# Mutating an antibody Fv against a Clostridium DUF1292 protein

The target was a DUF1292 domain-containing protein from Clostridium, possibly one domain of it. Its site combined hydrophobic strands with an acidic loop.

Target sequence: MTVNSVMAFRDEQGNRIEYKILDEIIVNKTGYLIMSPVNNAEAYEFYKLKFDKHMDEELLSVDDNKEIEMVKNASHLKF

Starting Fv: VH: EVQLVESGGGLVQPGGSLRLSCAASGFISKLSLIHWVRQAPGKGLEWVASIIRAFDETYYADSVKGRFTISADTSKNTAYLQMNSLRAEDTAVYYCARRLGFYQANDNVYWGQGTLVTVSS VL: DIQMTQSPSSLSASVGDRVTITCRASQSISDRLAWYQQKPGKAPKLLIYSGSFLYSGVPSRFSGSRSGTDFTLTISSLQPEDFATYYCQQYRSYRLTFGQGTKVEIK

Folding the sequences together gives this model.
């Protein structure tokens, strides 16, 4: 059992924001995060790891409904 | 909160093998990058190997390629370094380091305490 | 691989001194540079990432800056606990590389 699922992230202004990681999914070698801010636990937010050849990848919001449904279907969470 | 503990170090003869483990207590993302970094006595830090679990990719320093294998067991929150054909120059403290592989998460960097590997006749 | 040339190899300083350490990358690494502090028998501790961002819990006397491929770590007023070895490390490539280190000793 995971002891702590909260992780710190920085926005584009450098502000530290804590998220609760609800699920992590790897589909077709793309990484996905389903998470919610600790100060707003009511909504799921969907993010993906932008793939490039650099170690310092960017986390991007997932806004496409078809992609969201694919992630939901692969998740252990019930929606 | 997150702690990394390396184990498996010890004294081994040249040509021998050891398997190092890096166990995490606390949450470690599946998207984490896992690195092994070593430090020979009185010397600087030398990167050894990395695994990028999200992309199923591994990278090795030229000095260890073909002899060392990095792996991870997601179910045990543990990474491994299998070291074969050990040489005297492999003598070092071996550190495990973990971080998320994207810049928004650079506040999530963790290092273990290190485990000593001594390769001597 | 990307070579990191760190200077000086060592320096002697007194408490209260301003200390600067430089690191030059052999090619562009954008801002993908970290500074680590290491004390004997301990694992490295991250001080600065992305060239200039202070890691959580690190005192504000530490700062980092970049000019092209030249990176600088500055300690504005050296404290007794700052005597250690410092390393730069690029993470632009998945094949990480470290500078050779700078030992900061008490004068």
């Amino acid at each position: 059992m995971t002891v702590n699922s909260v992780m710190a992230f920085r926005d584009e202004q450098g502000n530290r924001i804590e998220y609760k990681i609800l699920d992590e999914i790897i589909v077709n070698k793309t990484g996905y995060l389903i998470m919610s801010p600790v100060n707003n636990a009511e909504a799921y937010e969907f993010y993906k790891l932008k793939f490039d050849k650099h170690m310092d990848e960017e986390l991007l919001s997932v806004d496409d409904n078809k992609e969201i449904e694919m992630v939901k279907n692969a998740s252990h969470l019930k929606f | 909160e997150v702690q990394l503990v390396e184990s498996g170090g010890g004294l081994v003869q040249p040509g021998g093998s050891l398997r190092l483990s890096c166990a995490a207590s606390g949450f470690i993302s599946k998207l984490s990058l896992i690195h092994w970094v070593r430090q020979a006595p009185g010397k600087g830090l030398e990167w050894v190997a990395s695994i990028i679990r999200a992309f199923d990719e591994t990278y090795y320093a030229d000095s260890v390629k073909g002899r060392f294998t990095i792996s991870a067991d997601t179910s045990k929150n543990t990474a491994y370094l299998q070291m074969n054909s050990l040489r005297a120059e492999d003598t070092a403290v071996y550190y495990c380091a973990r971080r998320l592989g994207f810049y928004q998460a650079n506040d999530n960097v963790y290092w273990g305490q290190g485990t000593l590997v001594t390769v001597s006749s | 691989d990307i070579q990191m040339t760190q200077s000086p190899s060592s320096l002697s300083a007194s408490v209260g001194d301003r200390v600067t350490i430089t690191c030059r990358a052999s090619q562009s690494i954008s801002d993908r540079l970290a500074w680590y502090q290491q004390k004997p028998g301990k694992a490295p501790k991250l001080l600065i990432y992305s060239g200039s961002f202070l890691y959580s819990g690190v005192p504000s006397r530490f700062s980092g800056s970049r000019s092209g491929t030249d990176f600088t770590l500055t300690i504005s007023s050296l404290q007794p606990e700052d005597f250690a070895t410092y390393y730069c490390q690029q993470y632009r490539s998945y094949r990480l590389t470290f500078g050779q280190g700078t030992k900061v000793e008490i004068k």

Every structure and binding outcome here was computed by a model, not measured. Numbering is sequential along each chain. Binder residues carry VH or VL, and unlabelled residues are the target's. Each mutant was made from, and compared with, the parent, meaning the best design so far.

## VH F27H + VH F102M + VL S56G + VL L96E

VH F27, in CDR-H1, lay against S5, M7, I21 and E24. VH F102, in CDR-H3, covered F9, L49 and E57 to L59. VL S56 grazed R16, and VL L96 had no steady partner.

Predicted binding was weaker than the parent's. The mutant could not be placed reliably. Losing two well-packed phenyl rings was a plausible cause, though no mutation was isolated.

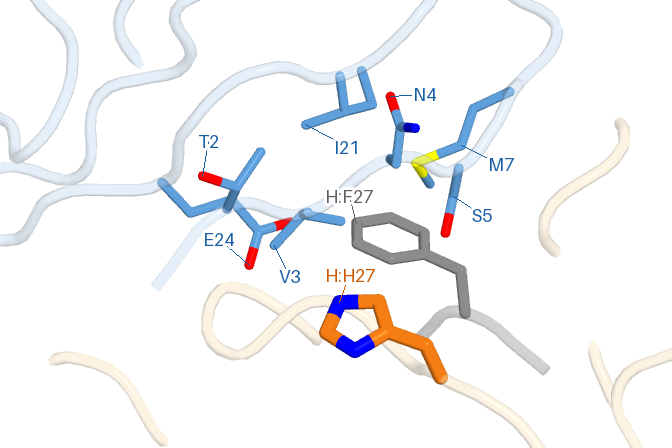
VH F27H, with the old side chain gray, the new one orange, and target residues including M7, I21 and E24 blue. Dashes in these pictures mark polar contacts in a single prediction; only those that persist from model to model count as bonds in the text.

## VH L33F + VH N106H

Neither VH L33 in CDR-H1 nor VH N106 in CDR-H3 touched the target steadily. Computed affinity turned out lower. No dependable pose emerged, and the contacts did not explain the loss.

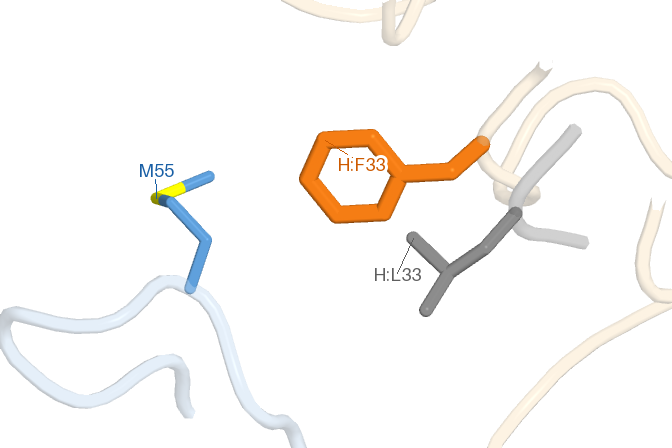
VH L33F beside target M55.

## VH Q104L + VL Y94G

VH Q104 hydrogen-bonded to the backbones of R10 and L59. VL Y94, in CDR-L3, touched H54 and M55 and bonded to E57.

The predicted call was little change, and the parent stayed. The leucine packed against Y47 and L59, while the glycine formed a backbone bond with H54, perhaps offsetting the lost bonds.

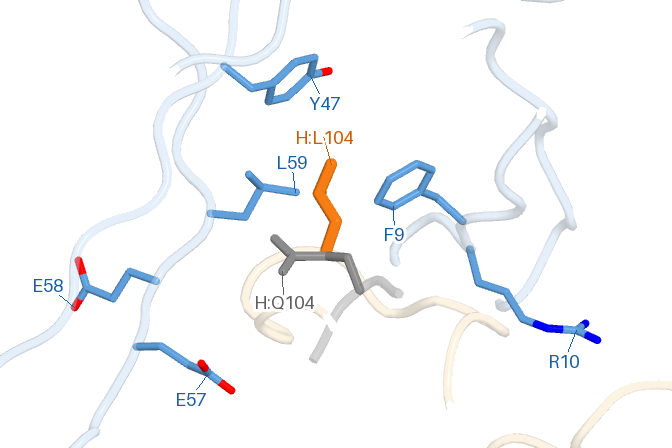
VH Q104L among target R10, Y47 and L59.

## VH F27Y + VH N108W + VL R32I + VL S56N

VH F27 and VH N108 both touched M7, the latter also bonding to the A8 backbone. VL R32, in CDR-L1, formed a salt bridge with D56, and VL S56 brushed R16.

According to the prediction, this mutant held the target less well. Its pose was uncertain. Crowding near M7 or loss of the charge pair may have contributed.

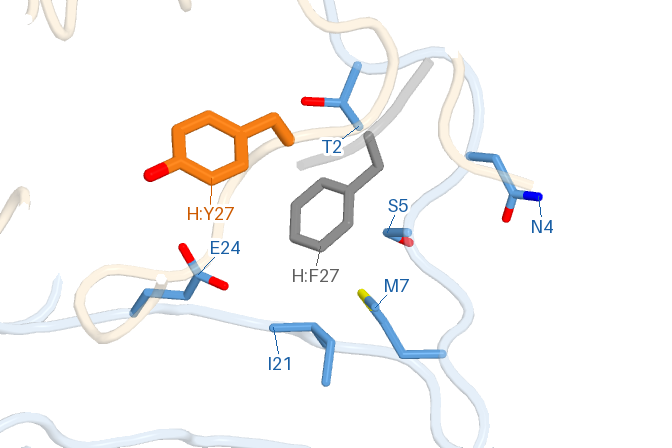
VH F27Y laid onto the parent's pose, near target M7, I21 and E24.

## VH F27L + VL Y94T

VH F27 covered the patch around M7 and I21, while VL Y94 met H54, M55 and E57. Modelled binding seemed weaker, and no reliable pose was found. The smaller side chains may have covered these surfaces less fully than the rings.

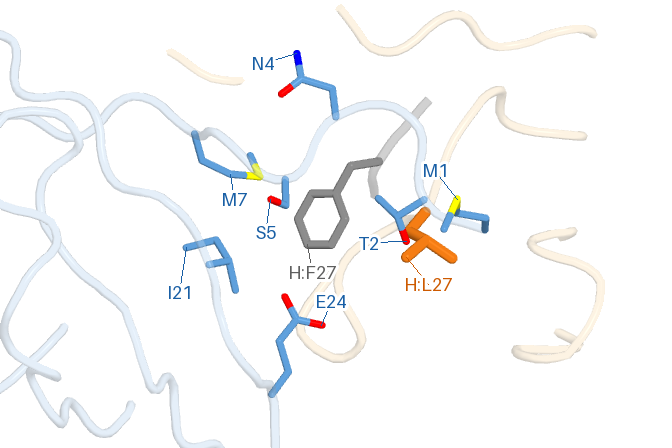
VH F27L laid onto the parent's pose, near target S5, M7 and I21.

## VH L31F + VH G101A

VH L31, in CDR-H1, rested on G31 and L33, and VH G101, in CDR-H3, only skimmed E57. Predicted affinity turned out higher, and both mutations were carried forward.

The phenylalanine additionally reached E24, Y32, L49 and F51, and the alanine made backbone bonds with D56 and E57. The ring probably filled a hydrophobic surface better, while alanine may have steadied the loop. Their contributions were not separated.

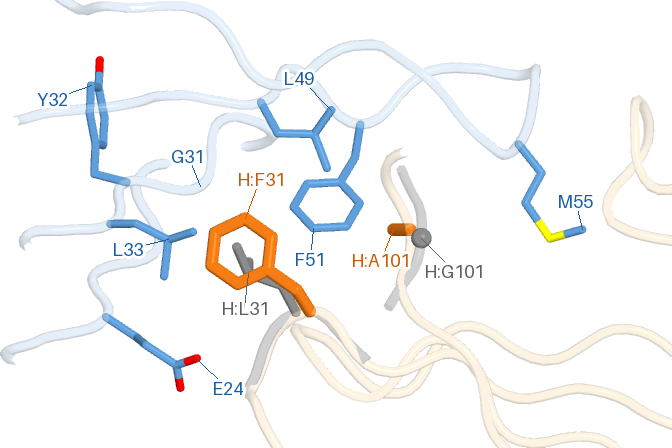
VH L31F + VH G101A with target Y32, L33, L49 and F51.

## VH I52Y + VH A101L + VH N106P + VL Y94G

VH I52, in CDR-H2, touched F51. VH A101 bonded to D56 and E57, VH N106 bonded to D56, and VL Y94 engaged D52 to M55.

The prediction was reduced binding. Tyrosine kept F51, leucine met F51 and E57, proline met R10, and glycine lost contact. The new packing apparently did not repay the lost hydrogen bonds.

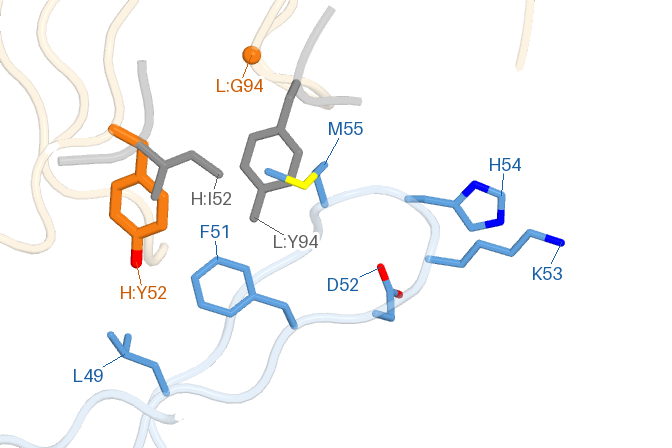
VL Y94G + VH I52Y with target F51 to M55.

## VH F31W + VH A101V + VH Y103F + VL R32K

VH F31 filled the surface around L33 and L49. VH A101 and VH Y103 bonded along D56 to E58, and VL R32 paired with D56.

The model made this mutant far worse at holding the target and gave no trustworthy pose. Although chemically conservative, the mutations may have crowded close-fitting positions, and they removed the tyrosine's hydroxyl.

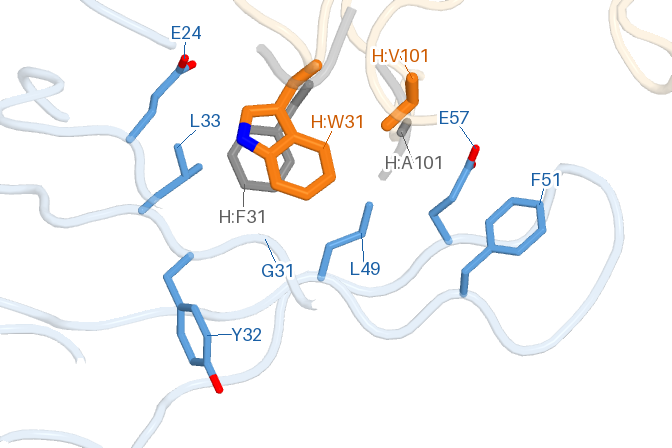
VH F31W + VH A101V with target L33, L49, F51 and E57.

## VH R99H + VH F102N + VH Y103R + VL R32H

VH R99 and VL R32 both formed salt bridges with D56. VH F102 sat among F9, L33, L49 and L59, and VH Y103 bonded along D56 to E58.

Predicted binding fell below the parent's. Both salt bridges disappeared, though VL H32 still hydrogen-bonded to D56. VH N102 met only E57 and E58, and VH R103 grazed R10. Lost charge pairing and hydrophobic burial both probably mattered.

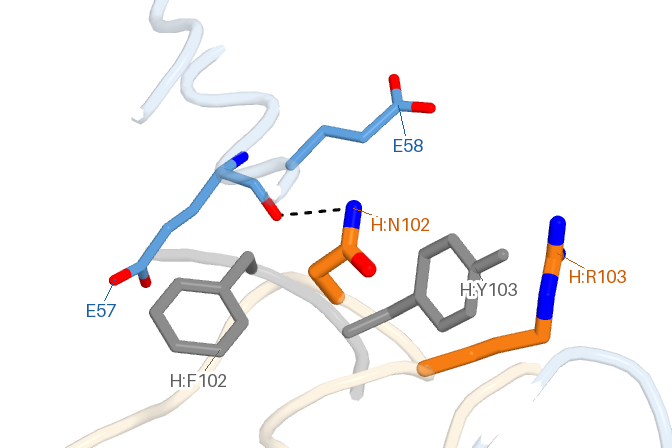
VH F102N + VH Y103R near target E57 and E58, with the parent laid onto the new pose.

## VH F55Y + VL Y91D

VH F55, in CDR-H2, leaned on K29 and F51, and VL Y91 on M55 and D56. Computed affinity came out lower.

The new tyrosine kept F51 and bonded to the K29 backbone, but the aspartate scarcely reached M55. A negative charge near D56 may have been unfavorable.

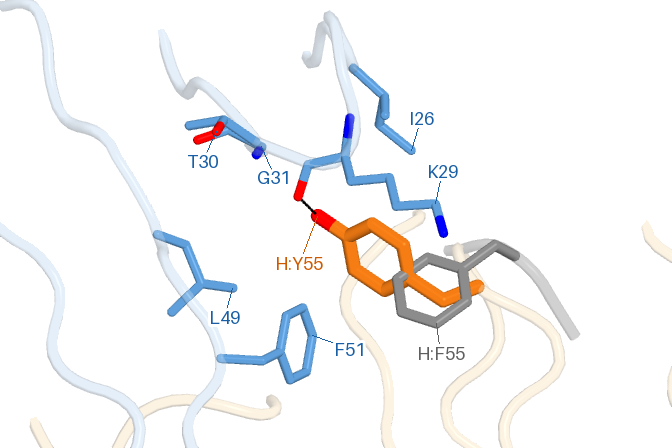
VH F55Y with target I26, K29 and F51.

## VH F55Y + VH Q104L

VH F55 contacted K29 and F51, while VH Q104 bridged the R10 and L59 backbones. The predicted effect was weaker binding.

Tyrosine touched only F51, and leucine only F9. Losing glutamine's bonds may have hurt, although VH Q104L had been tolerated alongside VL Y94G, so context seemed to matter.

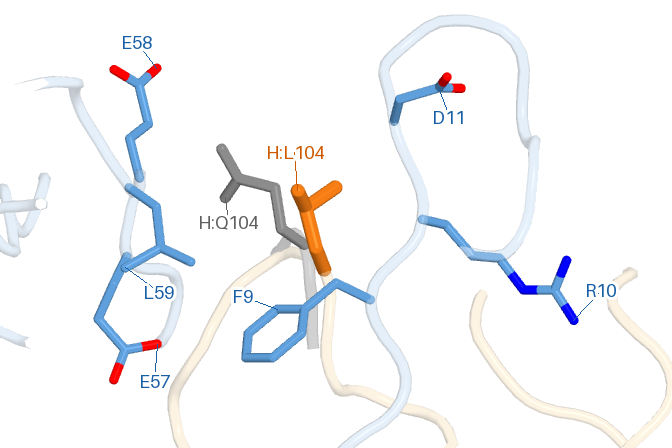
VH Q104L with target F9, R10 and L59.

## VH I52R + VH L100I

VH I52 rested against F51, and VH L100, in CDR-H3, against M7. By the prediction, the mutant gripped the target less well.

Both contacts survived, and arginine added a salt bridge with E57. Elsewhere, the bridge from VH E57 to K29 and some packing on I26 and Y32 vanished, possibly outweighing that gain.

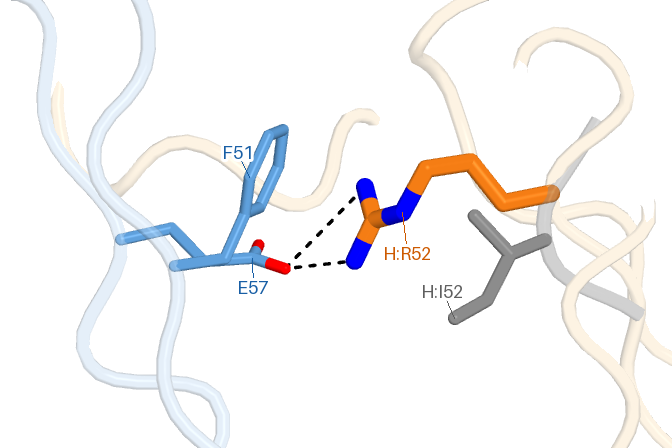
VH I52R with target F51 and E57.

## VH K30I + VH I52F + VH F55Y + VL S93G

VH K30 bonded to E24 and lay along I26. VH I52 and VH F55 shared F51, the latter also touching K29, and VL S93 brushed M55. Modelled binding was stronger, and this mutant became the parent.

Isoleucine kept the E24 and I26 packing and one bond, while phenylalanine reached L49. Tyrosine added I26 and bonded to the K29 and G31 backbones, and glycine made a backbone bond with M55. Hydrophobic cover plus backbone bonding likely helped. VH F55Y had also appeared in two weaker mutants, so it could not take sole credit.

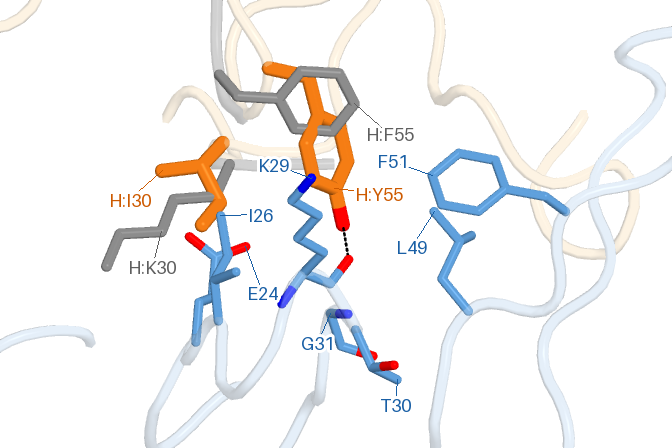
VH F55Y + VH K30I with target E24, I26, K29 and G31.

## VH F27D + VH D107T

VH F27 covered V3, S5, M7, I21 and E24, while VH D107 only skirted A8, R10 and R16. Predicted affinity turned out far lower.

The new aspartate merely grazed M1 and T2, and threonine found no steady partner. A carboxylate probably suited neither the hydrophobic patch nor neighboring E24.

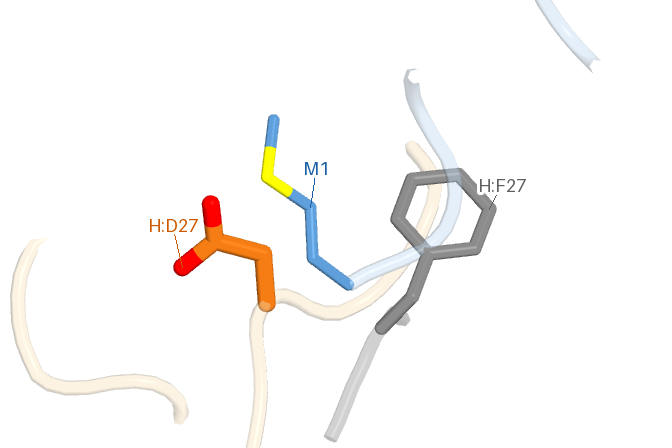
VH F27D near target M1, with the parent laid onto the new pose.

## VH S29Y + VH Y103F + VL F53Y + VL R92N

VH S29 bonded to E24, and VH Y103 to E57 and E58. VL F53 touched G14, and VL R92 touched H54 and paired with D56.

The predicted call was sharply reduced binding. VH Y29 bonded to E24 through its backbone, but the E58 bond, G14 contact and VL R92 salt bridge were gone. VH F27 also lost S5, I21 and E24, suggesting that its bulkier neighbor displaced it.

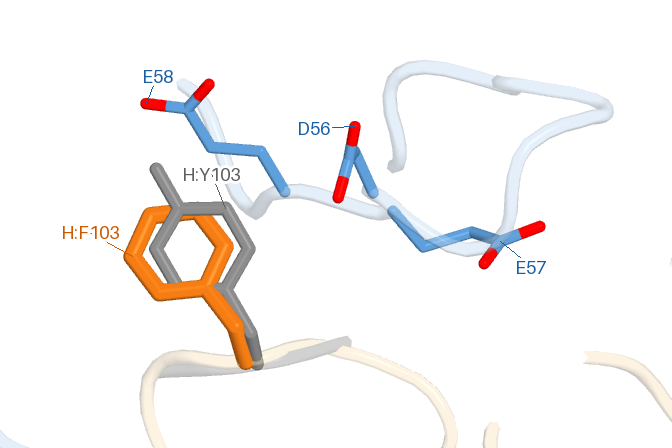
VH Y103F with target D56, E57 and E58.

## VH D107Q + VL F53Y + VL R92H + VL Y94V

VH D107 lay loosely near R10, and VL F53 on G14. VL R92 paired with D56, while VL Y94 covered M55 and bonded to E57.

According to the model, the mutant held the target far less well, and its pose shifted. Histidine kept only H54, valine only M55, and the other two had no steady contact. Weaker anchoring on the acidic loop was a likely contributor.

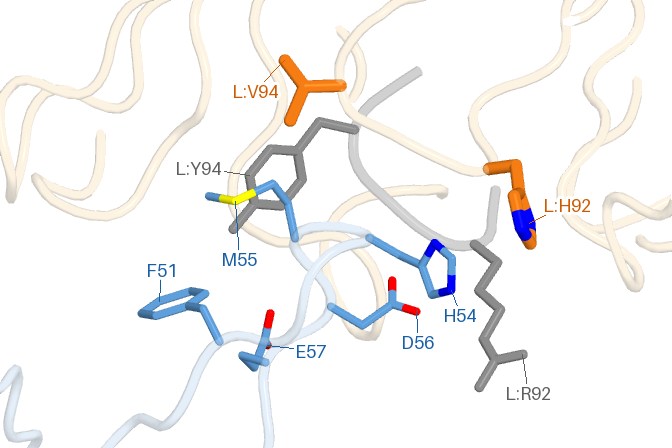
VL Y94V + VL R92H with target H54 to E57.

## VH Y103Q + VH Q104L + VH N108S + VL S30G

VH Y103 bonded to E57 and E58, VH Q104 to R10 and L59, and VH N108 to A8. VL S30 had no steady contact. Predicted binding strength was far below the parent's.

VH Q103 and VH L104 bonded to E57 through their backbones, and the leucine touched F9. Serine and glycine found no steady partners. Dismantling most of the CDR-H3 hydrogen-bond network probably caused the drop.

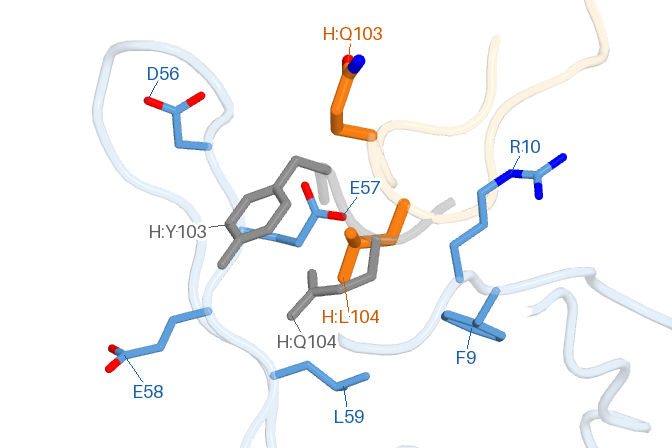
VH Q104L + VH Y103Q with target F9, R10, E57 and L59.

## The resulting design and the target's preferences

The best design carried VH K30I + VH L31F + VH I52F + VH F55Y + VH G101A + VL S93G. It was predicted to bind far better than the start, with moderate confidence in its interface.

Final Fv: VH: EVQLVESGGGLVQPGGSLRLSCAASGFISIFSLIHWVRQAPGKGLEWVASIFRAYDETYYADSVKGRFTISADTSKNTAYLQMNSLRAEDTAVYYCARRLAFYQANDNVYWGQGTLVTVSS VL: DIQMTQSPSSLSASVGDRVTITCRASQSISDRLAWYQQKPGKAPKLLIYSGSFLYSGVPSRFSGSRSGTDFTLTISSLQPEDFATYYCQQYRGYRLTFGQGTKVEIK

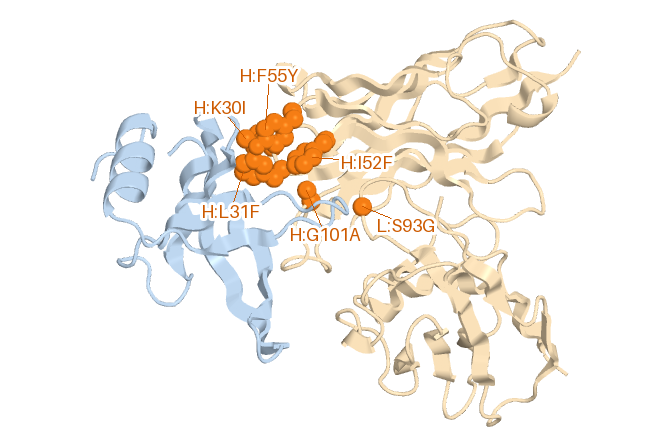
The final complex, with the target pale blue, the binder pale orange and the mutated side chains as orange spheres.

The predictions favored phenylalanines on the hydrophobic strands: VH F27 over M7 and I21, VH F31 over Y32 and L33, VH F52 on L49, and VH F102 among F9, L49 and L59. Nearby they favored a small VH S29 bonding to E24, a hydrophobic VH I30 on I26, and VH Y55 bonding to target backbone.

Around the acidic loop they favored arginines at VL 32 and VL 92 for D56, tyrosines at VL 94 and VH 103 for E57 and E58, and small residues at VH 101 and VL 93. The amides VH Q104 and VH N108 tied CDR-H3 to strand backbone.

The predictions disfavored mutants that replaced VH F27 or VH F102, enlarged VH F31 or VH A101, put an acid near D56, or stripped away its salt bridges. Because mutations always came in groups, these preferences remain inferences about individual positions.